User: The target is a Nudix hydrolase domain-containing protein from Actinomycetota, possibly just one domain: MSGAAHPSPPRGVPAPPGGHRLHAPRPAAPARPPHSQTTPPLPVVDETSAGGLVVLLRDGVYHAAIIARRNRGGRLEWCLPKGHLEGDETPEEAAVREIAEETGIRGQVLRRLGVIDYWFSGDDRRVHKVVHHFLLGAVGGSLSVEGDPDGEAEDAAWVPVSMLPDRLAYPNERRLAEAALVVLVGEA

The starting design is a 94-residue minibinder: MSDDDSEDIIAEGIKSSIRDVDGLLEPYDEFHLRLDDGETSAIYELTEDAFDEVLEKADEVEDGELVEMDLPLADGETLTAKFRIPKRGFPGLR

Computed backbone of the complex, before any changes:
Amino acid sequence: MSGAAHPSPPRGVPAPPGGHRLHAPRPAAPARPPHSQTTPPLPVVDETSAGGLVVLLRDGVYHAAIIARRNRGGRLEWCLPKGHLEGDETPEEAAVREIAEETGIRGQVLRRLGVIDYWFSGDDRRVHKVVHHFLLGAVGGSLSVEGDPDGEAEDAAWVPVSMLPDRLAYPNERRLAEAALVVLVGEA
Amino acid sequence: MSDDDSEDIIAEGIKSSIRDVDGLLEPYDEFHLRLDDGETSAIYELTEDAFDEVLEKADEVEDGELVEMDLPLADGETLTAKFRIPKRGFPGLR
Repeated sequence: MSGAAHPSPPRGVPAPPGGHRLHAPRPAAPARPPHSQTTPPLPVVDETSAGGLVVLLRDGVYHAAIIARRNRGGRLEWCLPKGHLEGDETPEEAAVREIAEETGIRGQVLRRLGVIDYWFSGDDRRVHKVVHHFLLGAVGGSLSVEGDPDGEAEDAAWVPVSMLPDRLAYPNERRLAEAALVVLVGEA
Repeated sequence: MSDDDSEDIIAEGIKSSIRDVDGLLEPYDEFHLRLDDGETSAIYELTEDAFDEVLEKADEVEDGELVEMDLPLADGETLTAKFRIPKRGFPGLR
């Protein structure tokens, strides 16, 4: 008896480098169906989220607050805070709110960093998910995951921005962190 | 009897695009293959050419047909795996 659970990649499939998962719903791109003679195109559902990097300068080094979530395989993955827009929020307003909920940190938007589009399939629809990412300055609060109404974030940490490409689970978020570092270093 | 659990592995394609904002990022597409056995999943970043090969295979095969492919990963390694390609997993990704 092994005595412990053994989460692993699907049998017959080598473990991926780093075991990455996208924390967003799976995108599928409906932009070029093969042709229209088979069936009508599936309807597209749009989802919009916002988030980003909230940074604090400490002892001459910028740190960003990031969160940890478990994937379906039970593995803890570090990612950027983000969530769906609510009501009539702008992406900037949603980023501030979501960062506060998931990290406990009040942020002030400094600039846009980038937008990531995902395309994926659902059962009877195609999903287009858009995530707006911002760079924010920390202006208050203390790290806490207790404000997350969905309870998805299990931990939060300040991590040097220069180390984010080594810590973040997702390649596109790593690129955003690299861009943020360029901005922050260029301003010093 | 078969001990090859690859018959239960379902593939799905994921395309994502980074849009430049204010000149900070060069726009770039990322191409991922998700392999899922119903309990766990793994996501692999493929080269664009490897992703195109999966799309071409999906057009050729029957819904859910089991295939084996050698797929170059973006990090330079090669994924060799057997999986099923459902039609719903790759619609309109081209």

Where do they meet?

Expert: The binder's first strand pairs with a target strand, through backbone hydrogen bonds from Lys15, Ser17 and Arg19 to target Trp119, Asp117 and Val115. Nearby binder side chains rest on a target helix bearing Asn172, Arg175 and Ala179. All structures and binding changes here are computed predictions rather than measurements.

User: Binder Ile18 lies against target Asn172 and Arg175. What does I18V do?

Expert: It is predicted to impair binding, and the binder can no longer be placed reliably. Valine is one carbon shorter and may not reach the helix as well. The starting design remains the running best.

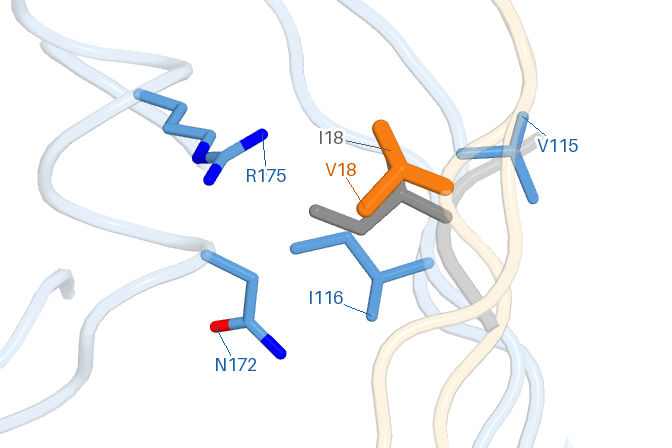
I18V near target Ile116, Asn172 and Arg175, with the old side chain gray, the new one orange and target residues blue. These views use one predicted model apiece and draw its polar contacts as dashes; only those that persist from model to model count as bonds in the text.

User: What about D5T, in a binder loop with no steady target contact?

Expert: Predicted binding is about the same, so the mutation is dropped. Threonine finds no partner either. The binder shifts and trades contacts elsewhere, with no net benefit.

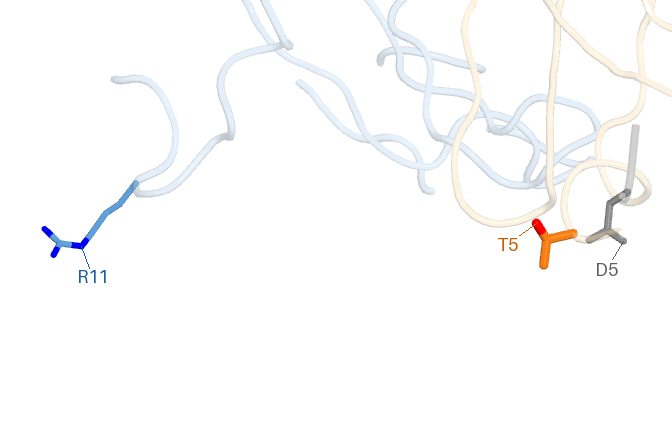
D5T, shown with target Arg11.

User: Besides pairing with target Val115, binder Arg19 leans on it and forms a salt bridge with target Asp117. How does R19T fare?

Expert: Predicted binding is weaker, with no dependable arrangement of the complex, so arginine stays. Threonine generally suits strands, which suggests that arginine's reach and charge matter here.

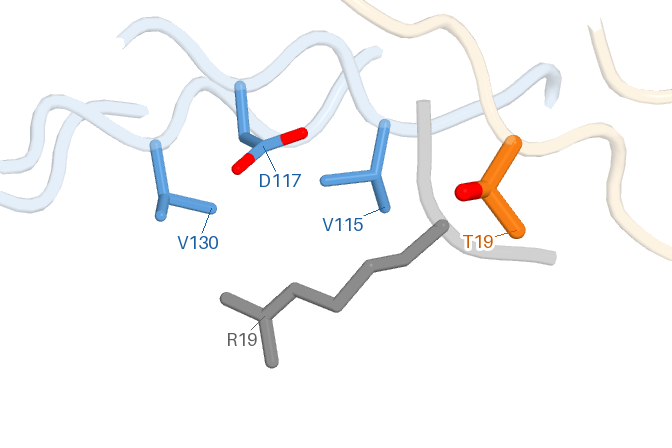
R19T with target Val115, Asp117 and Val130.

User: Binder Arg34, on the second strand, sits near another positive charge, target Arg72. And R34T?

Expert: This round leaves predicted binding essentially unchanged, and Arg34 stays. Threonine makes no lasting contact, and the shifted binder loses Ile18's contact with target Asn172, perhaps offsetting any relief from repulsion.

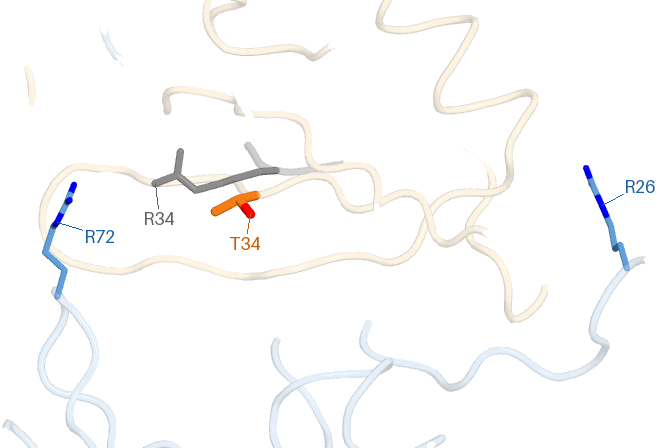
R34T with target Arg26 and Arg72.

User: Binder loop residue Asp22 forms salt bridges with target Arg111 and Arg112. What happens with D22E?

Expert: The complex is predicted to be about as stable, so Asp22 remains. Glutamate bridges only to Arg111, and neighboring contacts rearrange. Keeping the negative charge may be enough.

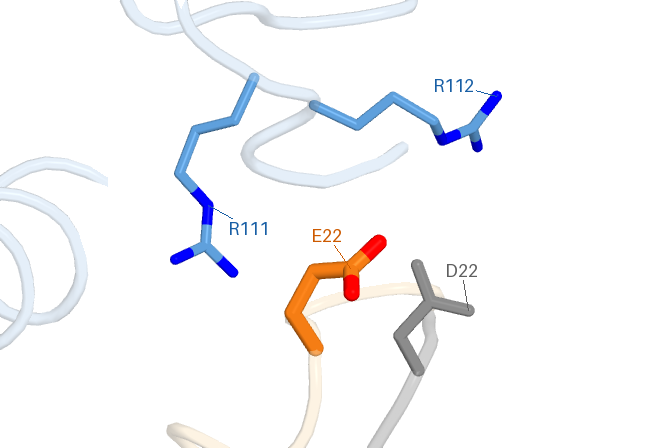
D22E with target Arg111 and Arg112.

User: Thr80, on the binder's fifth strand, has no regular target partner. Does T80M matter?

Expert: Predicted binding hardly moves, and the mutation is set aside. The binder shifts, but methionine only grazes target Ala4.

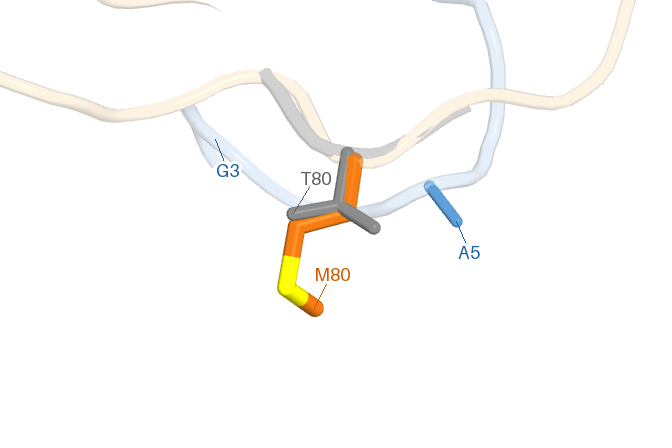
T80M near target Gly3 and Ala5, with the old binder laid onto the new pose.

User: Leu93, in the binder's second helix, brushes target Trp119. What about L93I?

Expert: It is predicted to be neutral, so leucine stays. Isoleucine holds no steady contact, and there is probably little to lose.

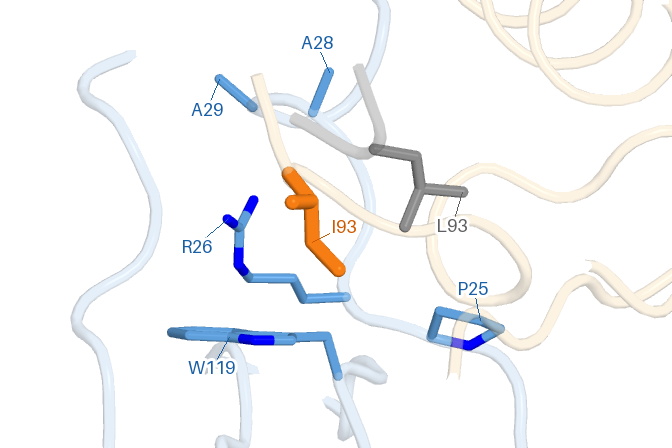
L93I with target Pro25, Arg26, Ala28, Ala29 and Trp119.

User: Glu30, on the binder's second strand, touches target Asn172 and forms a salt bridge with target Arg175. What does E30F do?

Expert: It is predicted to improve binding and becomes the running best. The ring settles against target Pro171 and Asn172, suggesting that covering this end of the helix is worth more than the salt bridge. The binder also shifts, bringing its Ile14 against target Tyr170, its Leu25 against target Arg175 and its Arg34 into a salt bridge with target Glu77, any of which may contribute.

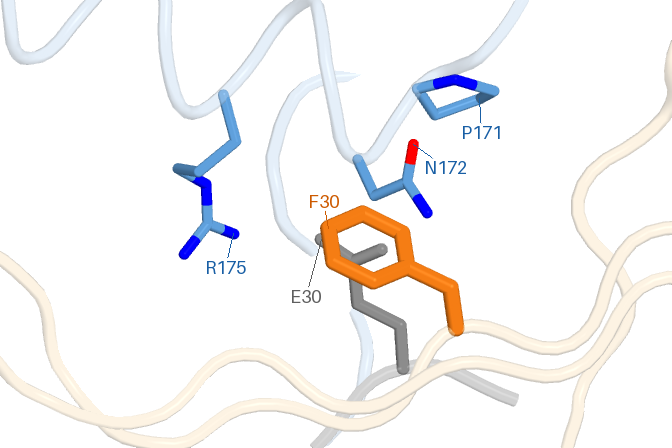
E30F with target Pro171, Asn172 and Arg175.

User: With binder Phe30 on target Pro171 and Asn172, how does F30W compare?

Expert: Predicted binding is weaker, so Phe30 stays. Tryptophan keeps Asn172 but loses Pro171, and binder Ile18 moves from target Asn172 and Arg175 to Leu176. The larger ring probably fits less well.

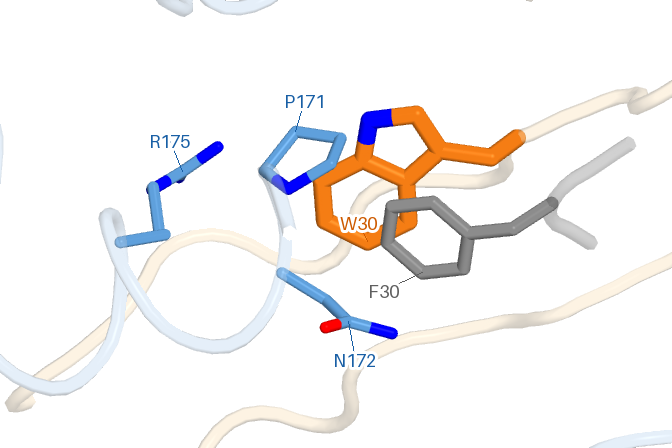
F30W with target Pro171, Asn172 and Arg175.

User: Gly89, in the binder's second helix, scarcely reaches target Arg72. And G89Y?

Expert: This mutation is predicted to stabilize the complex, making E30F/G89Y the running best. Tyrosine lies against Arg72, plausibly because an aromatic face suits arginine's flat, positive group. Binder Arg34 also gains contact with target Asn71, while binder Ile14 leaves target Tyr170.

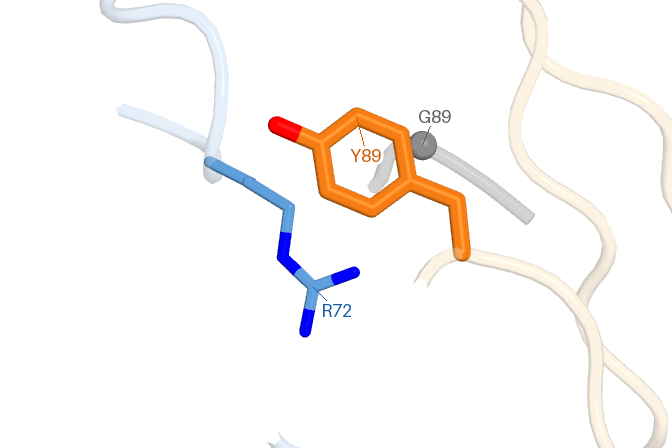
G89Y with target Arg72.

User: Asp36, on the binder's second strand, rests against target Arg75 in a salt bridge. What follows from D36H?

Expert: Predicted binding is much weaker, and Asp36 is retained. Histidine touches target Gly73 instead. Being mostly uncharged, it probably cannot replace the salt bridge, despite new hydrogen bonds elsewhere.

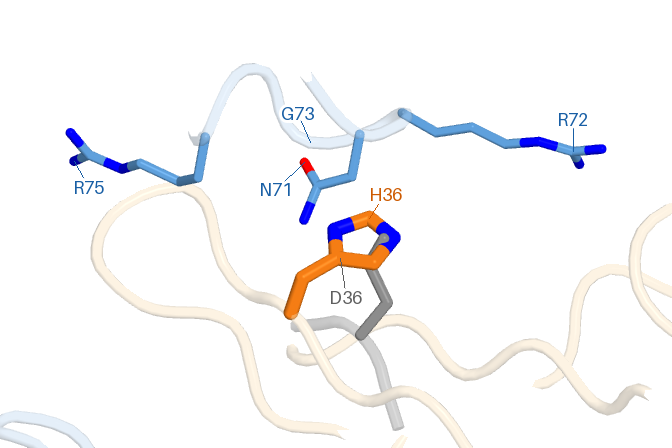
D36H with target Asn71, Arg72, Gly73 and Arg75.

User: Ser16, on the binder's pairing strand, touches target Tyr118 and hydrogen-bonds to target Asn172. What about S16E?

Expert: It is predicted to destabilize the complex greatly, so serine stays. No reliable placement emerges. A longer, charged side chain likely cannot fit between the target's strand and helix.

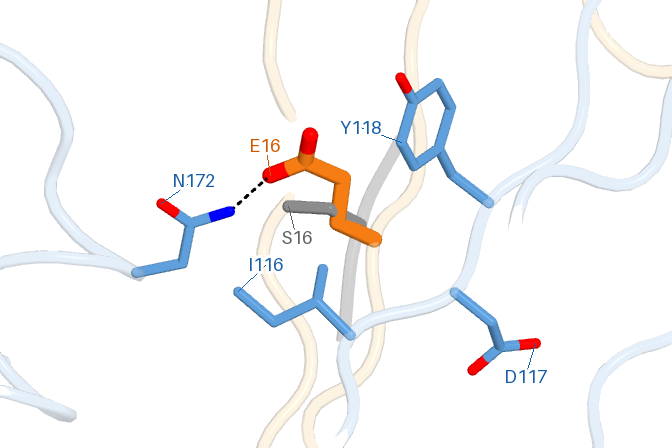
S16E with target Ile116, Asp117, Tyr118 and Asn172.

User: The binder's terminal Arg94 leans on target Leu42. How does R94K do?

Expert: There is no real change in predicted binding, and Arg94 remains. Lysine only skims Leu42, suggesting that this contact matters little.

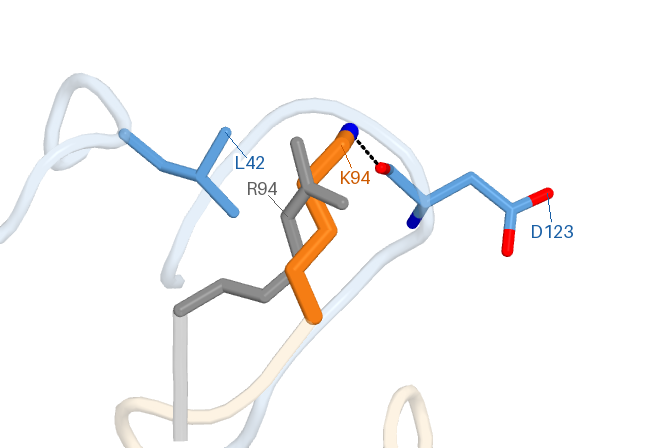
R94K near target Leu42 and Asp123, with the old binder laid onto the new pose.

User: Binder Phe30 now covers target Pro171, Asn172 and Arg175. What does F30D do?

Expert: It is predicted to impair binding severely and is discarded. The binder's position becomes uncertain. Although aspartate could attract Arg175, it presumably cannot cover the surface as the ring does.

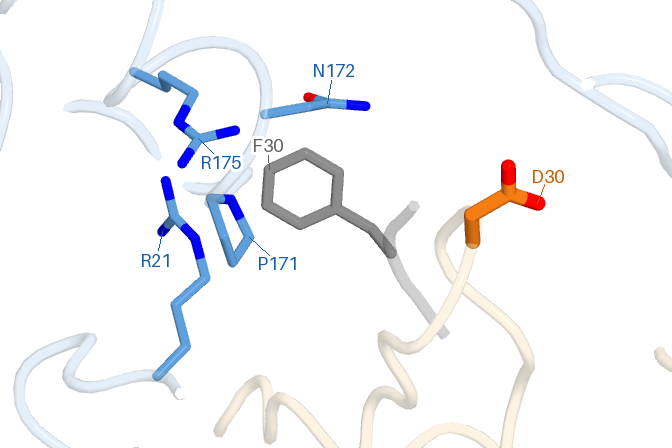
F30D near target Pro171, Asn172 and Arg175, with the variant laid onto the earlier design's pose.

User: Next door, binder Phe31 makes no consistent target contact. And F31R?

Expert: Predicted binding is far weaker, with no trustworthy placement, so Phe31 stays. Interface contacts do not explain this. Since strand side chains alternate direction, Phe31 may face the binder's core, where a charge could disrupt the fold.

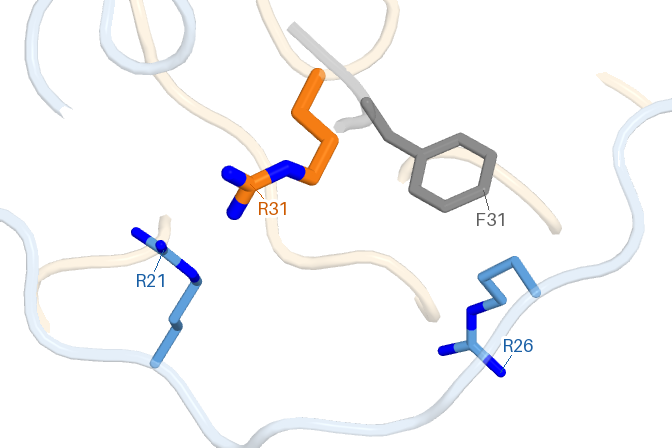
F31R near target Arg21 and Arg26, with the variant laid onto the earlier design's pose.

User: Pro91, in the binder's second helix, lightly touches target Trp119, Phe120 and Ser121. What happens with P91L?

Expert: Predicted binding is much stronger, and the mutation joins the running best. Leucine merely grazes Ser121, so its own contacts do not explain the gain. Elsewhere, binder Ile14 regains target Tyr170, binder Lys15 settles against target Trp119, and binder Ser41 hydrogen-bonds to target Glu77. Removing proline's backbone constraint may let the binder seat better.

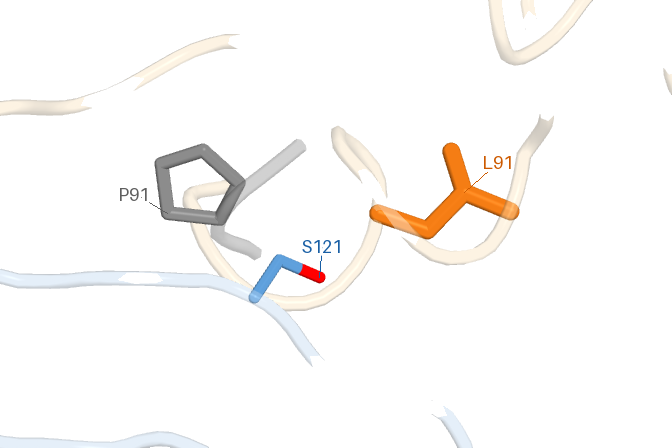
P91L near target Ser121, with the old binder laid onto the new pose.

User: Which design is best overall?

Expert: E30F/G89Y/P91L, with far stronger predicted binding than the start: MSDDDSEDIIAEGIKSSIRDVDGLLEPYDFFHLRLDDGETSAIYELTEDAFDEVLEKADEVEDGELVEMDLPLADGETLTAKFRIPKRYFLGLR

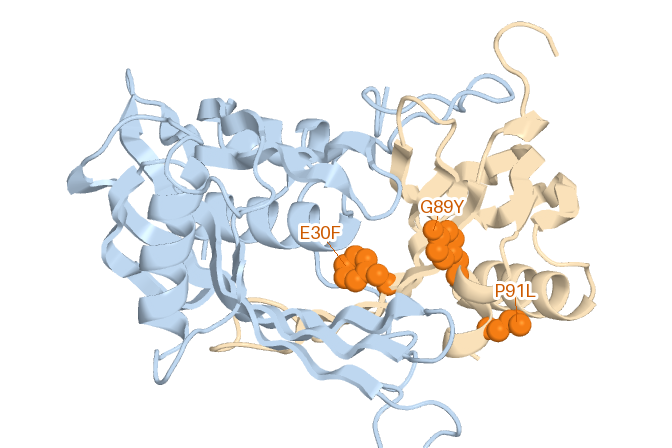
The final complex, with the target pale blue, the binder pale orange and the E30F/G89Y/P91L side chains as orange spheres.

User: What does this target want from a binder?

Expert: The predictions favor a strand paired along target Val115 to Trp119, carrying a small polar residue at binder position 16, isoleucine's reach at 18 and arginine at 19. Against target Pro171, Asn172 and Arg175, they favor phenylalanine at 30 over tryptophan or an acid. Target arginines offer further anchors: an acid at binder 36 for Arg75, tyrosine at 89 for Arg72, and either acid at 22 for Arg111. Leucine is preferred to proline at 91, probably for indirect reasons.

They argue against shortening binder Ile18 or Arg19, putting a long acid at 16, removing the charge at 36, or placing a charge at 31, whose phenylalanine may support the fold.